Researcher: The site on this cyanobacterial heavy-metal-associated domain-containing protein mixes a helix, a strand and loops, with charged side chains among small hydrophobic ones. How can a nanobody repay the cost of stripping water from such a surface?

The target is: MPIQLYVPSIICKNCADKVAQAIVNTDPKAAVKIDLETKHVEAETQATELAVRTAIAAIGTQSTKKRLRK

The starting nanobody is: QVQLVESGGGSVQAGGSLRLSCAASGQGFTLISAGWFRQAPGKEREGVAALNVVDGKTYYADSVKGRFTVSLDNAKNTVYLQMNSLKPEDTALYYCAALIRLDGGGGLLVYFIYWGQGTQVTVSA

Here is the predicted structure of the unmutated complex.
């Protein structure tokens, strides 16, 4: 089932790109749709909603290391 | 719509060098990030190196750090992996992967990961 989230920090394409990257880092098979007007994110993924929310929350605060896995 | 084509694989003696290329072709897409993965027989696929196109940051697996360099030629939409000081343990099928954004209109953005077919790298002792 797709995960649906409201992510109010998405204000531009660059913000959306970072969110999509975070989700794909968690699950490289994910497909992501982001609506810039509504700030809604839909992710078709095997990852849990908790894992996805955690990855989004970590944007820009933690690591200079990022890997594309599986 | 979008295709990734790897090239540059082959056989080399330990200590040698190879440069892999991954050309992204198609229309109507924006490249968000790209990376290189590898899979040796009987092992899980692992990430090797990645580049975030938006901020320019690069990432490397510890096993290749200092020996491999990932780079991008924006004009050609081509990602490179320069592999130096190759070891037999680097023998694997190497894949490129890219996170691509498609603009759907009306503020809708759609993101997919695309994968290449793979290019074989074999390092002899």

Modeller: Every structure and outcome here is a computed prediction, not an assay result. Numbering is sequential along each chain, rather than by an antibody scheme, and mutations are always in the binder. Its CDR3 starts out pairing backbones with the target's strand and reaching across to the helix.

Researcher: Determine whether binding rises after Y59->F and Y111->R.

Modeller: No, predicted binding falls sharply, with no reliable pose. In CDR2, Y59 rests on target T64. In CDR3, Y111 packs against target D17, A20, V32 and I34 and hydrogen-bonds to D17 and V32. Arginine may suit that partly hydrophobic spot poorly, though the mutations aren't separated.

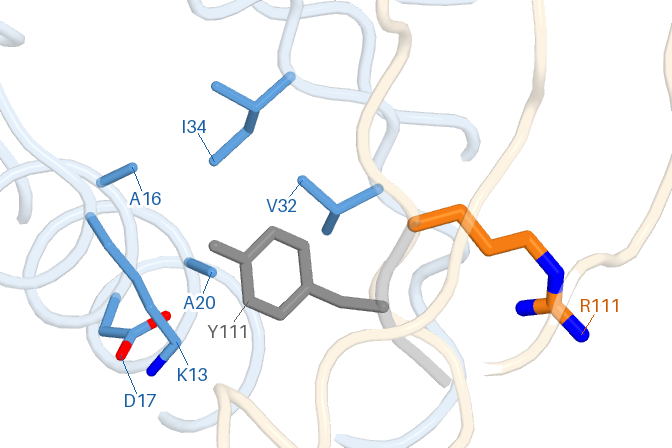
Y111->R beside target D17, A20, V32 and I34, with the old side chain gray, the new orange and the target blue. Throughout, dashed lines are the polar contacts of just the one model drawn; a bond that most other predictions lack is treated as absent in the text.

Researcher: Hypothetically, would D103->T make the binder worse or better?

Modeller: Neither, by prediction. This CDR3 position loses its salt bridge to target K13, which appears dispensable. The starting design stays.

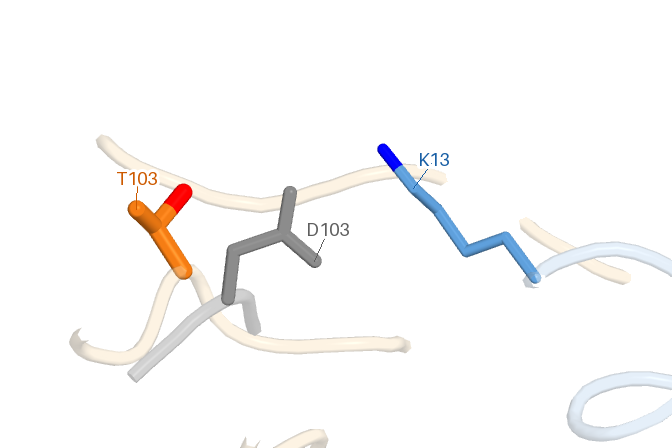
D103->T beside target K13.

Researcher: Would Y59->L with Y111->F bind any differently from the running best?

Modeller: No, essentially no differently in the model, so neither is kept. L59 only grazes the target. F111 loses the hydrogen bonds to target D17 but retains the packing and the backbone bond to target V32, suggesting the ring matters more than its hydroxyl.

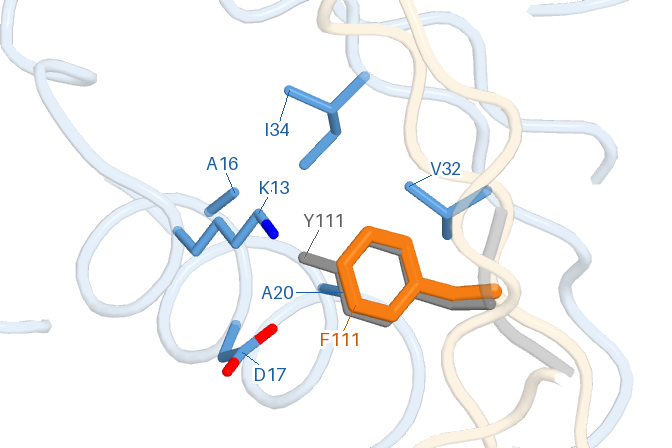
Y111->F among target A16, D17, A20, V32 and I34.

Researcher: Does binding rise after V54->I?

Modeller: No, the prediction stays flat, and the mutation isn't kept. Either CDR2 side chain merely brushes target N14 and D17.

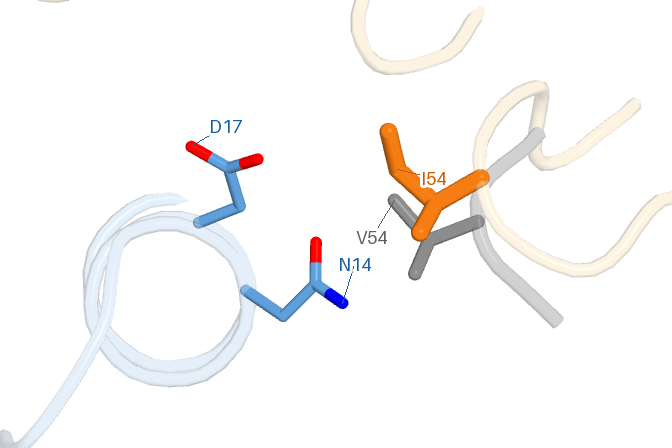
V54->I near target N14 and D17.

Researcher: Would Y59->S, L108->F, L109->S and I113->G make it worse or better?

Modeller: Worse, as predicted. F108 gains packing on target K33 and D35, but the other positions lose theirs: 59 on target T64, 109 on target K13 and L36, and 113 on target V24. S109 keeps its backbone bond to target I34, so lost side-chain packing plausibly explains the drop.

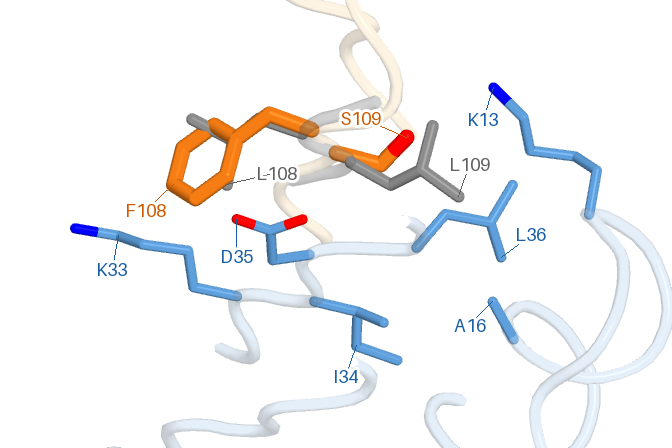
L109->S and L108->F near target K13, K33, D35 and L36.

Researcher: Would I32->N with Y111->I change binding?

Modeller: Yes, it is predicted to be far weaker, without a credible pose. CDR1 gives up the isoleucine lying against target D17, and CDR3 its central ring. Branched isoleucine may not fill the space a flat ring does, but either mutation could contribute.

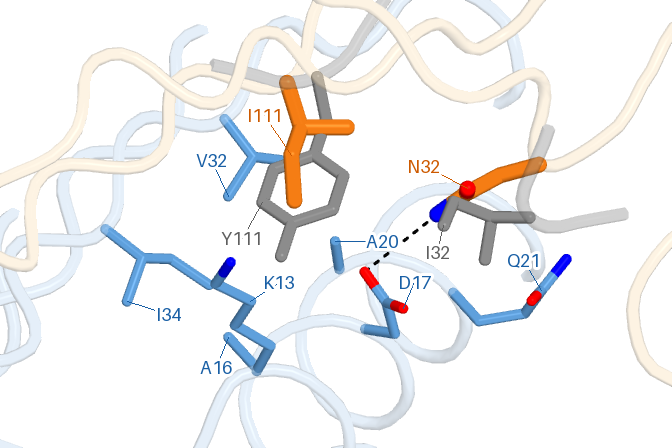
Y111->I and I32->N around target D17, A20 and I34.

Researcher: Determine whether binding rises after S33->H, Y59->W, R101->Q and G106->H.

Modeller: No, computed binding falls. In CDR1, H33 keeps a hydrogen bond to target Q21 and adds target R67. However, W59 leaves target T64, and Q101 trades a salt bridge with target D17 for a hydrogen bond to target K13, which loses binder D103 and L109. H106 remains peripheral. The losses seem to outweigh the gains.

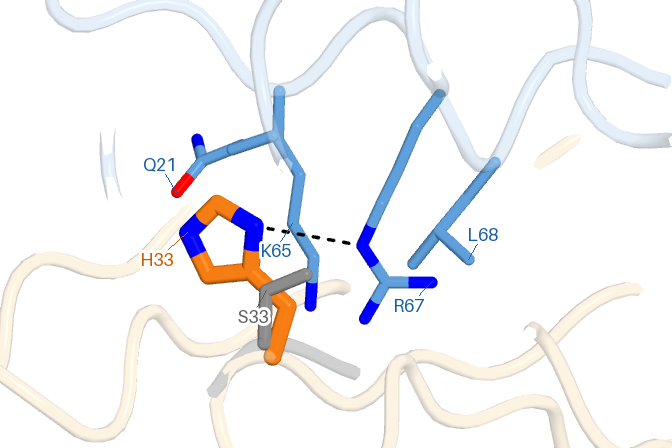
S33->H beside target Q21 and R67.

Researcher: Would F112->K be worse or better?

Modeller: Better, by prediction, and it becomes the running best. This CDR3 position stops packing on target A31 and only skims target A30, while binder L99 gains target V24. Lysine may suit an exposed edge better, though the contacts don't clearly explain the gain.

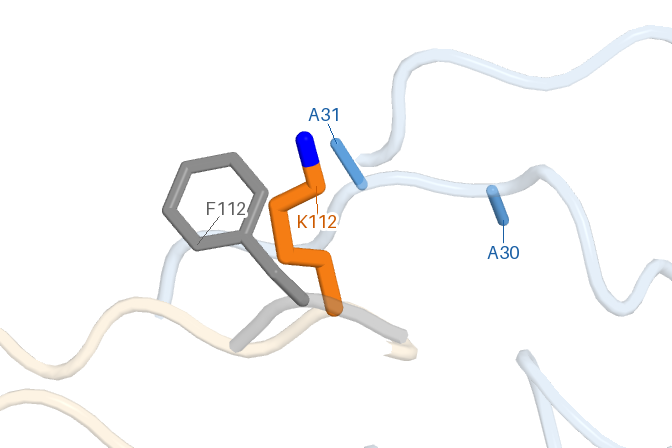
F112->K near target A30 and A31.

Researcher: Would Y59->R, L99->D, R101->L and K112->H bind differently from the running best?

Modeller: Yes, far more weakly in the model, with no dependable pose. L99 in CDR3 lies against target Q21 and V24, where aspartate would probably pay heavily to shed water. R101's salt bridge also goes, so the cause is uncertain.

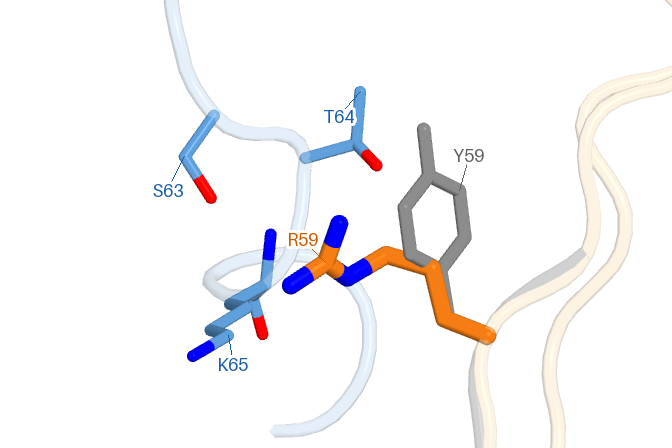
Y59->R near target S63, T64 and K65, laid onto the earlier design's pose.

Researcher: Does binding rise after V54->I with G104->L?

Modeller: Yes, predicted binding rises, and both carry forward. I54 now packs on target D17, and binder L108 on target D35, while L104 makes no lasting contact. Since V54->I alone was neutral on the starting design, the benefit may depend on its neighbours, perhaps through the shape of CDR3.

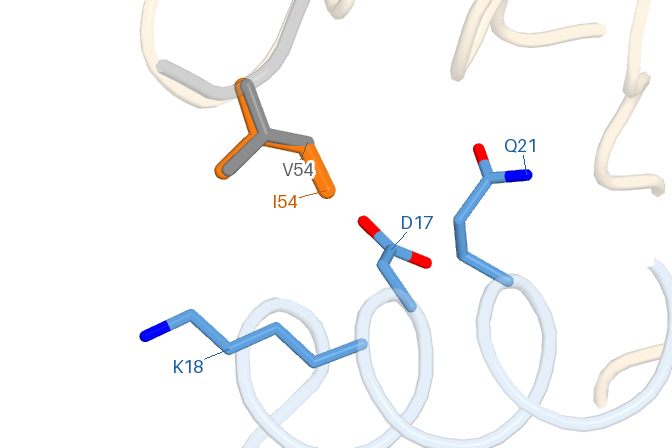
V54->I beside target D17, K18 and Q21.

Researcher: Would F29->L, L31->I, V110->E and I113->R make it worse or better?

Modeller: Better, in the prediction, and all four join the running best. The two CDR1 positions stay off the target. E110 settles against target K33, a favorable charge pairing, while R113 gives up packing on target V24 and P28. Binder N52 replaces S33 in hydrogen-bonding to target Q21. No single mutation can take the credit.

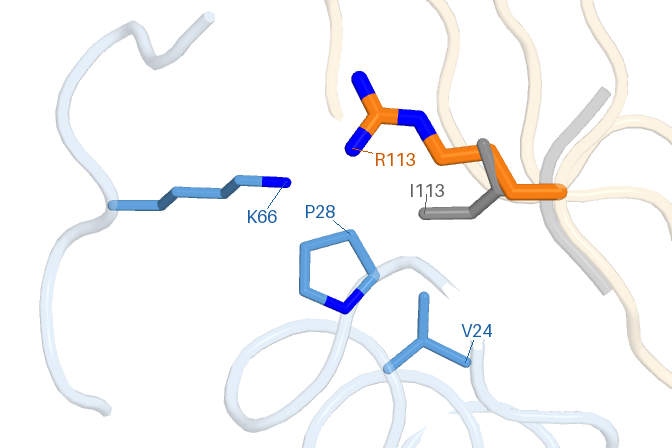
I113->R near target V24, P28 and K66.

Researcher: Would Y59->G with L99->Y change binding?

Modeller: Yes, it is expected to weaken. G59 largely loses tyrosine's packing, now on target L68. Y99 keeps target V24 but shifts from target Q21 to A20, and binder N52 loses its hydrogen bond. Leucine may fit this helix face better, though the missing ring at 59 could also matter.

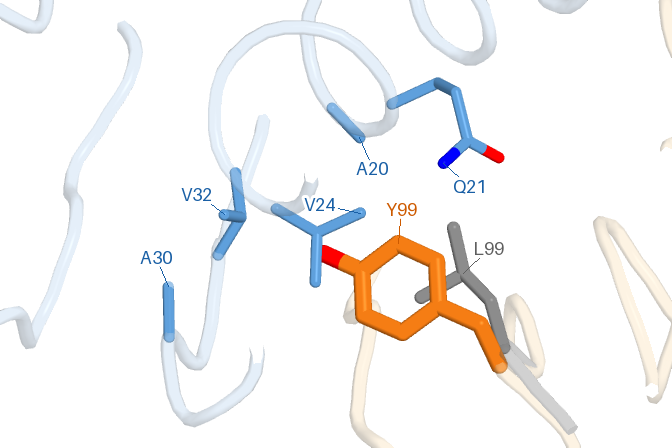
L99->Y near target A20, Q21 and V24.

Researcher: Determine whether binding rises after V53->A and E110->K.

Modeller: No, it stays flat in the model, and neither is kept. Position 53 is off the interface, and K110 scarcely meets target K33. Tolerating this charge reversal suggests the charge pairing contributes little.

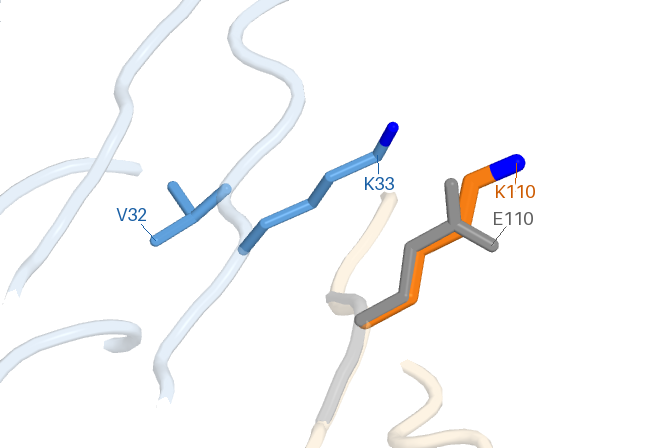
E110->K near target V32 and K33.

Researcher: Hypothetically, would I54->T with Y111->P be worse or better?

Modeller: Far worse, by prediction, with no trustworthy pose. Proline removes both the ring and the backbone NH available for pairing with target V32. That is the likelier culprit, although threonine also shrinks the side chain covering target D17, K18 and Q21.

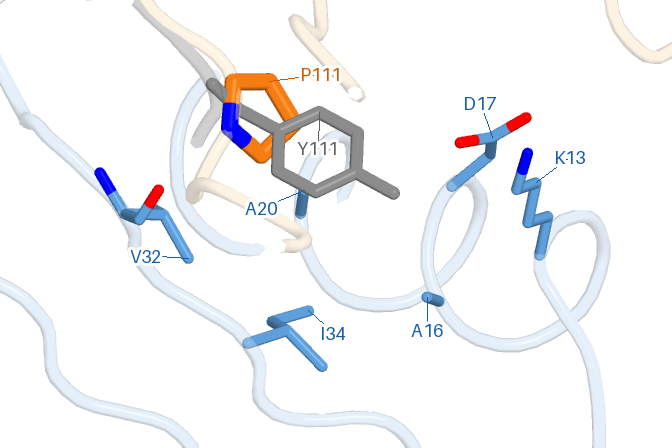
Y111->P near target D17, V32 and I34, laid onto the earlier design's pose.

Researcher: Would R101->A, G107->K, L109->Q and E110->D bind differently from the running best?

Modeller: No, essentially no differently as modelled, so none is kept. A101 loses the salt bridge to target D17, while D110 forms one with target K33. K107 adds packing on target L36 and E37, Q109 packs much as leucine does, and both retain their backbone bonds. Gains may offset losses.

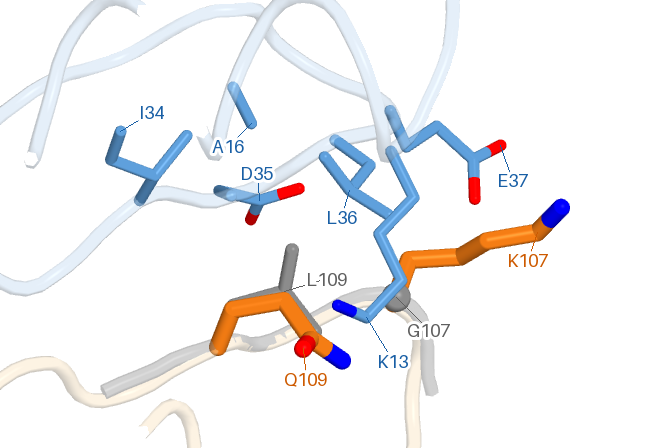
L109->Q and G107->K near target K13, I34, L36 and E37.

Researcher: Does binding rise after E110->D alone?

Modeller: No, the prediction is flat, and E110 stays. Packing on target K33 becomes a salt bridge, probably worth little where water competes for both charges.

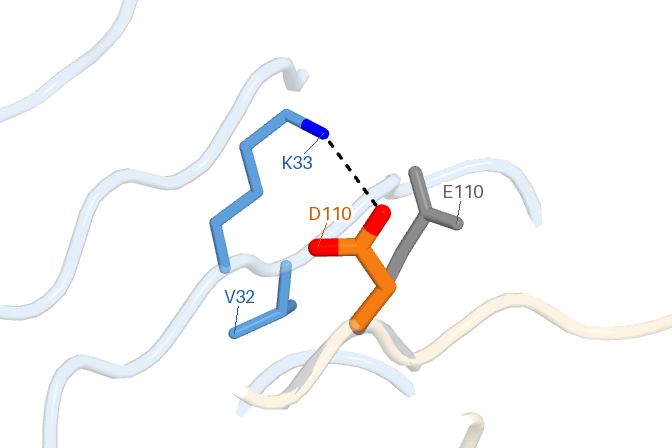
E110->D beside target V32 and K33.

Researcher: Would L109->F be worse or better?

Modeller: Neither, by prediction, so L109 stays. Phenylalanine keeps the packing on target K13 and L36 and the backbone bond to target I34. With glutamine tolerated too, reach may count more than exact chemistry.

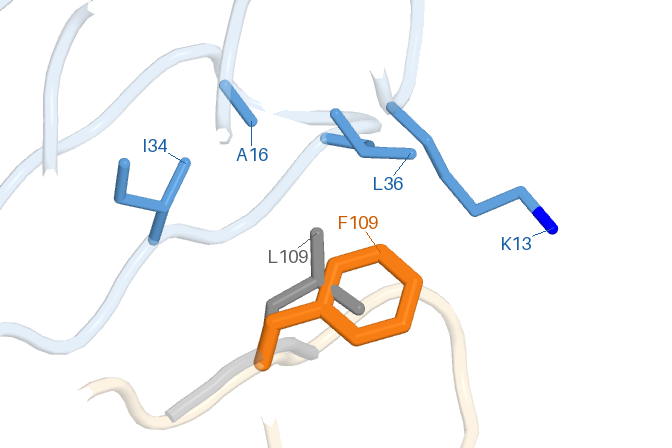
L109->F among target K13, I34 and L36.

Researcher: Would G107->F change binding?

Modeller: No, not appreciably in the model, and G107 stays. The backbone bond to target L36 persists and the ring packs on target L36 and E37, but binder N52 and I54 lose target Q21. The extra surface brings no net gain.

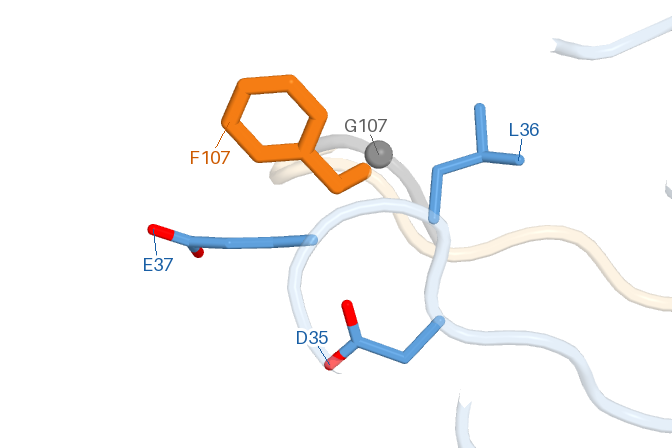
G107->F beside target D35, L36 and E37.

Researcher: Determine whether binding rises after A50->Y, Y59->G, L99->D and R101->Y.

Modeller: No, predicted binding falls steeply, leaving no convincing pose. Aspartate again replaces the leucine against target V24, a recurring suspect. But added bulk at CDR2 position 50 near target L68, and the lost contacts of Y59 and R101, could share the blame.

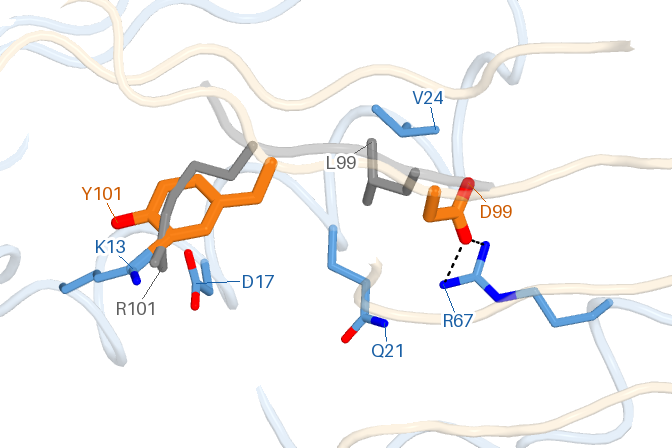
R101->Y and L99->D near target K13, D17, Q21 and V24.

Researcher: Which design comes out best overall?

Modeller: The one from round 11, predicted to bind far better than the start, with a confidently modelled interface. It carries F29->L, L31->I, V54->I, G104->L, V110->E, F112->K and I113->R.

Its sequence is: QVQLVESGGGSVQAGGSLRLSCAASGQGLTIISAGWFRQAPGKEREGVAALNVIDGKTYYADSVKGRFTVSLDNAKNTVYLQMNSLKPEDTALYYCAALIRLDLGGGLLEYKRYWGQGTQVTVSA

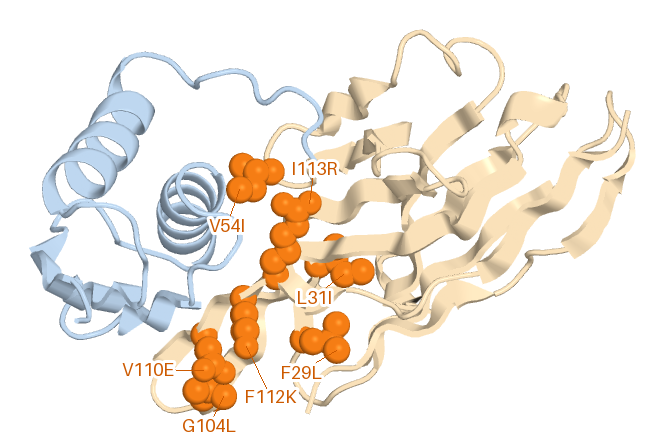
The final complex, with the target pale blue, the binder pale orange and side chains differing from the start as orange spheres.

Researcher: What does this target want from a binder?

Modeller: The predictions favor a CDR3 whose backbone at 107, 109 and 111 pairs with target L36, I34 and V32. Position 111 appears to need an aromatic ring between helix and strand, and 109 a side chain long enough to reach target K13 and L36. The best design covers the helix with binder I32, I54 and L99, and rests Y59 on target L68.

Lysine is favored over phenylalanine at 112, while the salt bridges from 101, 103 and 110 look negotiable. The predictions argue against arginine, isoleucine or proline at 111, aspartate at 99, and stripping several packing side chains at once, though each warning comes from combined mutations.